# A nanobody in the cleft of a UDP-sugar hydrolase

The surface covered on this Bacillales UDP-sugar hydrolase was a cleft floored by glycine-rich strands and bordered by the N-terminal helix, a patch of glutamates and several loops. The nanobody reached in with CDR3, while CDR1 and CDR2 lay along the rim. All structures and binding effects described here were model predictions, not experimental findings.

Target: MNDYIAAMRKVIGHEMLLTVGCGAIIEDEHGRALFQKRTDHEQWGIPGGLLEIGEKVEDALIREVREETGLEIRNVSLFGIYSGEKGFAQYENGDKVFSIQLVFRTTQYDGVLQTSAEGSELSFRHKNNIPQEVNPHQLPFIEDWAAGVQTPVIK

Starting nanobody: QVQLQESGGGLEQPGGSLRLSCATSGVKVSRFLMGWYRQAPGKQRELVATFIGKGEADYADFVEGRFTISRDNAKNTVYLQMNGLRPEDTAVYYCHAKRFHAFDLRLYDYWGQGTQVTVSS

Predicted complex (target, then binder):
């Protein structure tokens, strides 16, 4: 639940809110990464979510990946920290955010892929076969992953 | 596909009670910020009640303790218990589900179709 976001919106209204997101590049043994298609927007991205107040980043990542994909990940390493122009968003209701994205990578996971109510499809994709409709906010780190850049990336 | 379906509206006398239900699919009520809004003819939609986290709820001043929002996560349903109804409570009542997904940088913001509440004068 977005307890922090709700509390802040009550106090600051639509003003710019700083948030932290976390997500995982989950690679299989063939070097493919797990992508998720969102139910209502038809856009692809990697699994992730909000870092809640007081939560350790690894715990948040494991929780969100389990909820969205059914997988239990472990032994994550930092892929990169992403900020700047792609971190801004403004919504129809007037809310404004700037988010810093903490992106992790792992090749170690257990479980069987299961879609969530929020996602309609899960697919491992090769670096040369990235889904056509990718969430533009995630392009900076998806493109860096596909290009094989040296990690960690600080942008 | 996300759907929010309200039910439980109808005609009631002043001082009466109604319980509104919002059955949801495509969202988990435990993961979304759930709330109730209302819109009377010729007026703007206004907040009635909303969860604000940690099991707490916030209510508009005009509620004056008469309404209670609740949820049943197992049934994926949110409720509005309305007691002490007044003619000025006459409106269409809407279920609302909102979630900010920080990693997607998306605001998921969904509305039901509404249920009419009419309180006779």
């Amino acid at each position: 639940m977005n307890d922090y976001i709700a509390a802040m919106r009550k106090v600051i209204g639509h003003e710019m809110l700083l948030t932290v997101g976390c997500g995982a590049i989950i690679e299989d043994e063939h070097g493919r990464a797990l992508f998720q298609k969102r139910t209502d927007h038809e856009q692809w991205g990697i699994p992730g979510g909000l870092l809640e107040i007081g939560e350790k980043v690894e715990d948040a990542l494991i929780r969100e990946v389990r909820e969205e994909t059914g997988l239990e990940i472990r032994n994550v390493s930092l892929f990169g920290i992403y900020s700047g122009e792609k971190g801004f968003a403004q919504y129809e209701n007037g809310d404004k955010v700037f988010s810093i994205q903490l992106v992790f990578r792992t090749t170690q996971y257990d479980g069987v892929l299961q879609t969530s109510a929020e996602g309609s499809e899960l697919s491992f994709r090769h670096k040369n076969n990235i889904p056509q409709e990718v969430n533009p906010h995630q392009l900076p780190f998806i493109e860096d992953w596909a290009a094989g850049v040296q990690t960690p990336v600080i942008k | 596909q996300v759907q929010l379906q309200e039910s439980g509206g109808g005609l009631e006398q002043p001082g009466g009670s109604l319980r509104l239900s919002c059955a949801t699919s495509g969202v988990k009520v435990s993961r979304f910020l759930m709330g109730w809004y209302r819109q009377a003819p010729g007026k703007q939609r206004e907040l009635v009640a909303t969860f604000i986290g940690k099991g707490e709820a916030d209510y508009a001043d005009f509620v004056e303790g008469r309404f209670t929002i609740s949820r049943d996560n197992a049934k994926n349903t949110v409720y509005l218990q309305m007691n002490g109804l007044r003619p000025e409570d006459t409106a269409v009542y809407y279920c609302h589900a909102k979630r900010f997904h920080a990693f997607d940088l998306r605001l998921y913001d969904y509305w039901g179709q509404g249920t009419q509440v009419t309180v006779s004068s």

Numbering was sequential along each chain, following no antibody scheme. Each mutant was made from the parent, the best design up to that point.

## The cleft and its entrance

Versus the starting parent, S30K/R31Y/F103E/L105I was predicted to bind far worse. No reliable pose emerged. In the parent, binder F103 had filled a pocket lined by target G21–G23, I46–G49, V103 and F141, and binder R31 had paired with target glutamates. Burying a carboxylate in that pocket was probably costly, though the mutations were not separated.

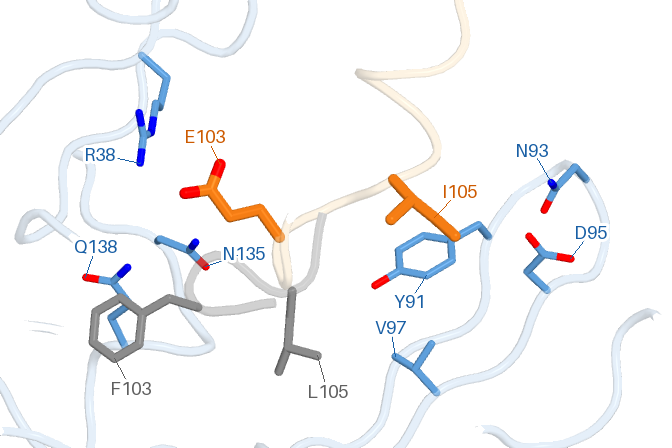
F103E and L105I laid onto the parent's pose near target Y91, V97 and Q138, with old side chains gray, new ones orange and target residues blue. These views use one predicted model apiece and draw its polar contacts as dashes; the text goes by what most predictions agree on, which may be fewer bonds.

The next change was F32Y/H101N/D104E/R106I, and the predicted outcome was an improvement. Binder Y32 used its new hydroxyl to reach target E118. The longer E104 kept the salt bridge to target R38 and hydrogen-bonded to Q36, although it approached the like-charged E68. Binder N101 preserved histidine's bond to the target G48 backbone, while I106 gave up arginine's hydrogen bonds but still rested on target H41. Together they formed the new parent.

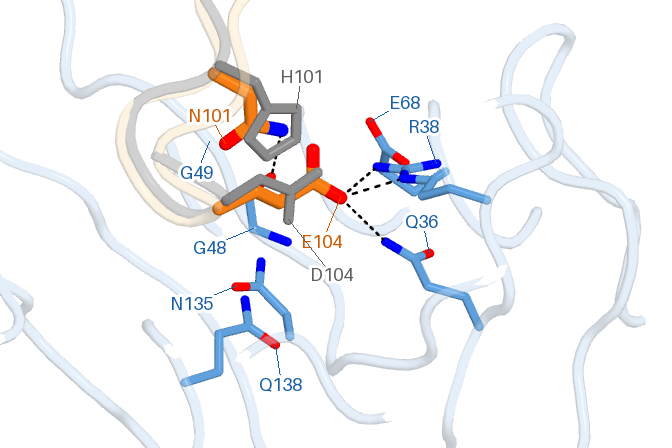
D104E and H101N among target Q36, R38, G48 and E68.

## Around the N-terminal helix

As for S30D/K98Q/F100L, it bound better in the model and was carried forward. The contacts did not explain why. Binder D30, like serine, only grazed target M1, and Q98 lost the salt bridge to target D95. L100 stayed against target I5 and Y91 but left T19 and V97, the latter now touched by binder L105.

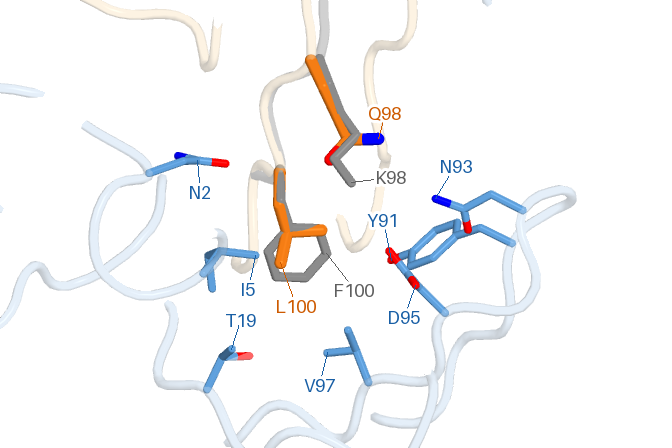
F100L and K98Q near target I5, Y91, D95 and V97.

On the next prediction, L33T/I52L made binding stronger. Binder position 33 traded packing on target A6 for a hydrogen bond to D3, while L52 settled onto A6, which isoleucine had scarcely reached. The pair apparently added a polar contact without leaving the helix uncovered, and this mutant became the parent.

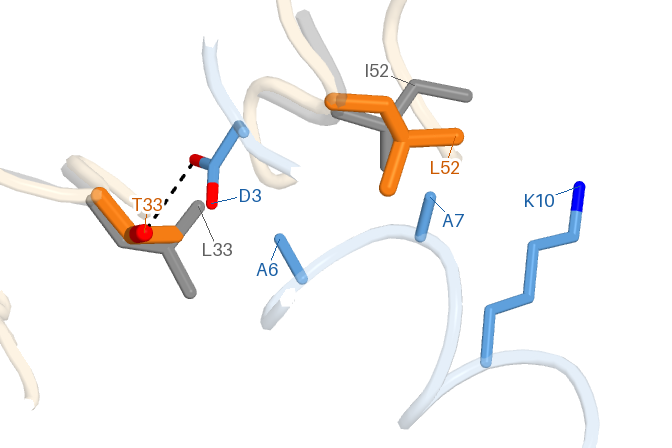
I52L and L33T beside target D3, A6, A7 and K10.

## The floor and walls of the cleft

With R31N/F103A, the complex seemed far more loosely bound in the model. Binder A103 touched only target G48 and G49, and N31 lost the salt bridge to target E67. The pose shifted, and binder Y32 left target E118 for D40. A methyl group was presumably too small to hold the loop in its pocket.

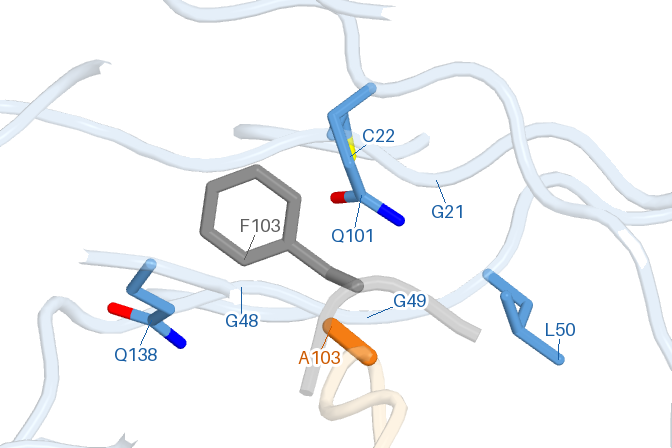
F103A near target G21, C22, G48 and G49.

N101M/F103L/E104M/L105Y appeared to impair predicted binding severely, and the model found no convincing pose. The methionines removed polar groups that had engaged target G48, E68, Q36 and R38. Tyrosine demanded more room where binder L105 had fitted among target G87, A89, V97 and H137, and position 103 lost its ring. No single cause could be assigned.

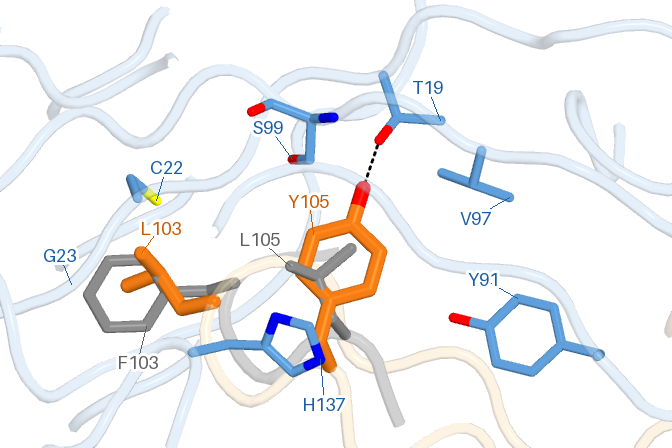
F103L and L105Y with target C22, G23, Y91, V97 and H137.

Versus the parent, R31K/G53Y/L100F/N101F was predicted to bind worse. Binder K31 kept the bridge to target E67, Y53 lay against target D3, and F100 recovered target T19 and V97. F101 leaned on target R38 and E118 but could not replace asparagine's hydrogen bonds to G48 and E68. Added bulk may have been poor compensation for those bonds.

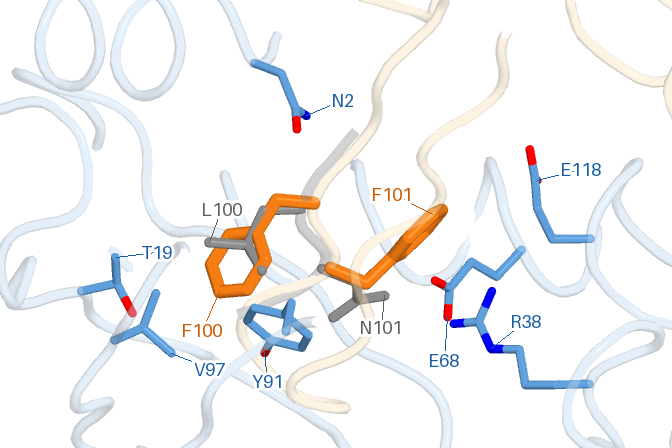
L100F and N101F among target T19, R38, E68, Y91 and E118.

The binder next received R31N/T33M/F103N/I106L, and the computed outcome was a steep decline. Binder N103 packed only on target G48, its backbone bonding to N135 and Q138. N31 and M33 gave up the polar links to target E67 and D3, while L106 moved from target H41 to P136 and H137. A small amide seemed a poor filling for the largely nonpolar pocket.

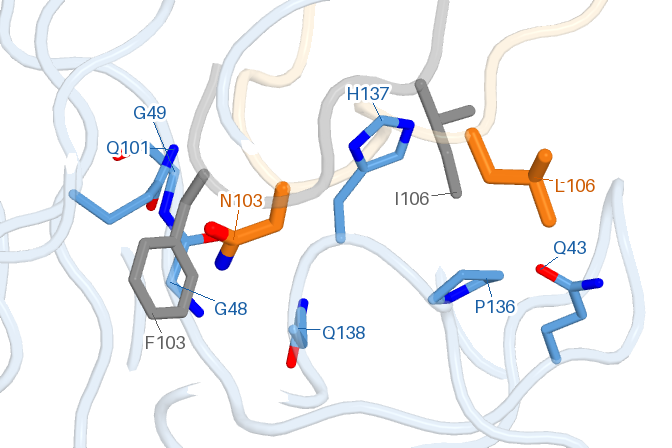
F103N and I106L near target G48, P136, H137 and Q138.

## The rim and the pocket beneath it

In the case of Y32R/T33D/I106V, the model indicated weaker binding. Binder R32 turned the hydrogen bond with target E118 into a salt bridge, and V106 still touched target H41. D33, however, lost threonine's bond to target D3, an unfavorable partner for another acid. It packed on A6 instead, a contact that binder L52 lost. A new salt bridge thus did not guarantee a gain.

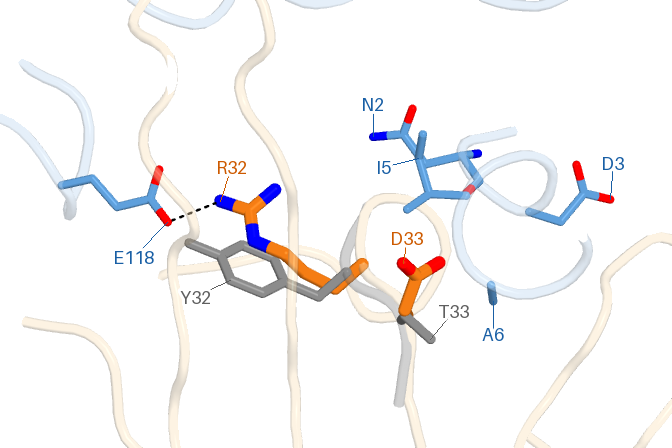
T33D and Y32R with target D3, A6 and E118.

On this prediction, T33R/F103L made binding weaker. Despite its charge, binder R33 formed no bridge to target D3 and lay on A6. L103 still reached target C22, I46 and F141 but lost G21, P47, G49 and V103. Leucine apparently preserved the pocket's nonpolar character while filling it less fully.

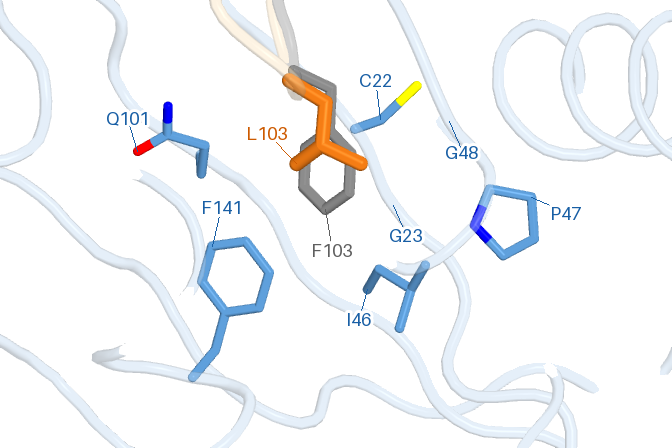
F103L among target C22, G23, I46, G48 and F141.

With L52Q/D58N/E104A/Y108W, the modelled complex seemed more loosely bound. Binder N58 lost the salt bridge to target K10, and A104 lost both the bridge to target R38 and the bond to Q36. W108 bonded to target D40 in place of R38, while Q52 touched target D3 and A6. Uncoupling these basic target residues plausibly outweighed the new contacts.

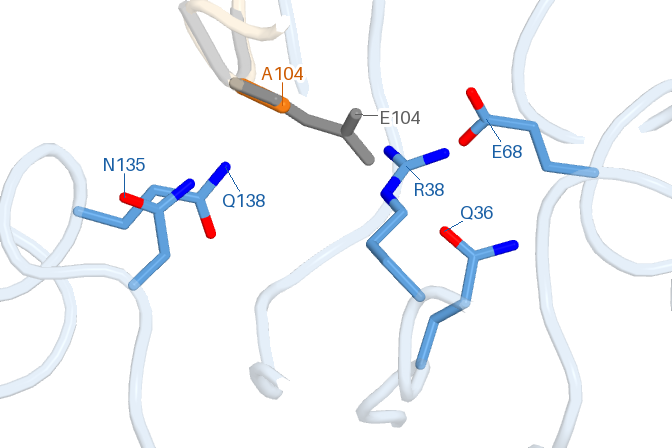
E104A near target Q36, R38, E68 and N135.

## The polar edge and the glycine-lined floor

G53R/N101S appeared to impair binding in the prediction. Binder R53 gained a salt bridge to target E52 but came close to the like-charged target R63. S101 only brushed target G48, probably being too short to make asparagine's bonds to that backbone and to E68.

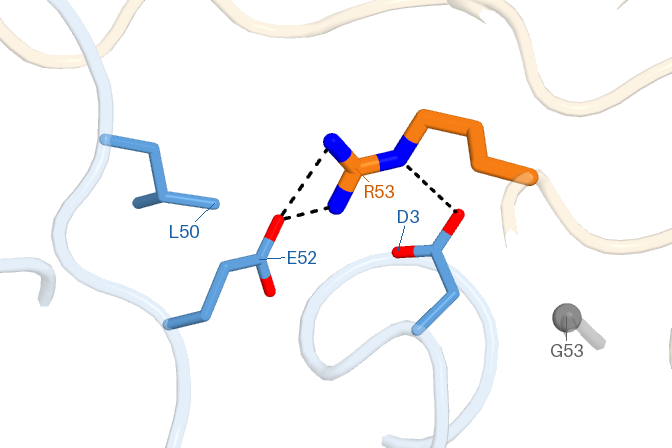
G53R near target D3, L50 and E52, with the old binder laid onto the new pose.

Versus the parent, G26A/N101D/I106S was expected to bind worse. Binder D101 paired with target R38 but sat near the acidic E68. Lacking an amide to donate hydrogen bonds, it lost the links to E68 and the G48 backbone. S106 largely withdrew from target H41, and A26 remained peripheral.

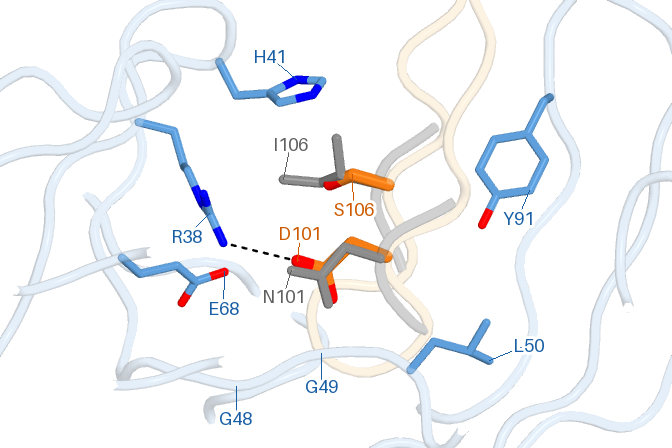
N101D and I106S with target R38, H41, G48 and E68.

The following change was L52I/F103Y, and the predicted outcome was a large decline. Binder I52 slipped off target A6. Y103 stayed in the pocket and hydrogen-bonded to the target I46 backbone, but lost target V103 and F141, while binder N101 lost its bonds to target G48 and E68. Since earlier parents had carried I52, the hydroxyl was the likelier cause, perhaps by displacing the ring and its neighbors.

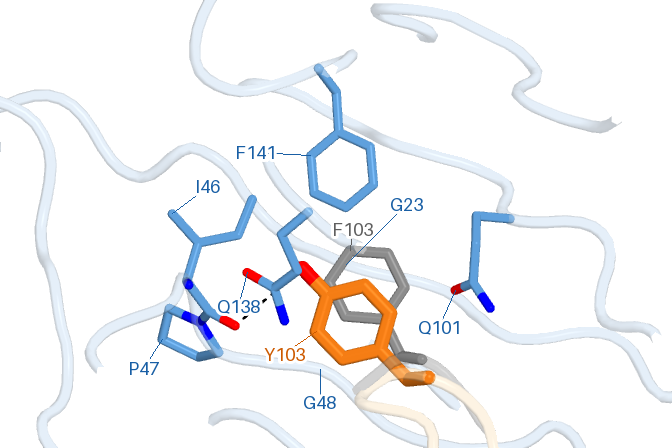
F103Y among target G23, I46, P47, G48 and F141.

As for R99N/F103D, it bound far worse in the model, which gave no dependable pose. Binder position 99 lost the charge that had paired with target E118. Aspartate at 103, like glutamate earlier, offered a carboxylate to a pocket poorly equipped to solvate it.

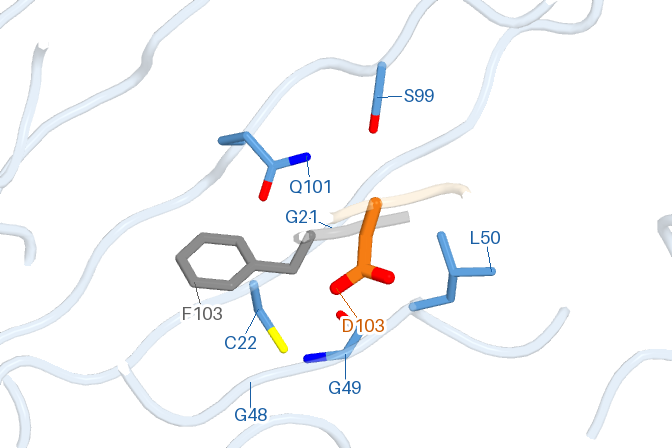
F103D near target G21, C22, G48, G49 and Q101.

## The interface as a whole

The best design was the parent established by L33T/I52L, which also carried F32Y/H101N/D104E/R106I and S30D/K98Q/F100L. It was predicted to bind far better than the starting nanobody, with a confidently modelled interface.

Final nanobody: QVQLQESGGGLEQPGGSLRLSCATSGVKVDRYTMGWYRQAPGKQRELVATFLGKGEADYADFVEGRFTISRDNAKNTVYLQMNGLRPEDTAVYYCHAQRLNAFELILYDYWGQGTQVTVSS

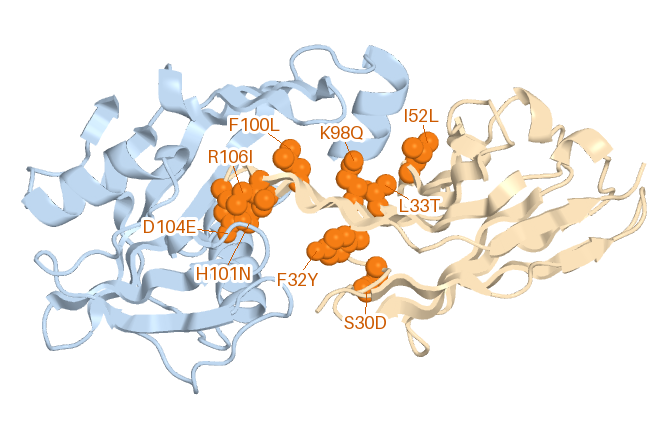
The whole final complex, with the target pale blue, the binder pale orange and side chains differing from the start as orange spheres.

Because mutations always came in groups, preferences at single positions remained inferences. The predictions most consistently favored phenylalanine at binder position 103, filling the glycine-lined pocket. Every mutant that replaced it fared worse, and the decline was large whenever it became acidic, small or polar, even as tyrosine. Around it, they favored a neutral hydrogen-bond donor, N101, toward target G48 and E68, and an acid, E104, toward target R38. Aliphatic L100, L105 and I106 covered the nearby walls.

On the rim, the favored binder offered R31 and R99 to target E67 and E118, Y32 to E118, and D58 to K10. It met the N-terminal helix with a small hydroxyl, T33, at target D3 and with L52 on A6. The predictions argued against disturbing the pocket's fit, neutralizing the partners of target R38 and K10, and trading the hydrogen bonds of binder positions 33 and 101 for bulk or charge.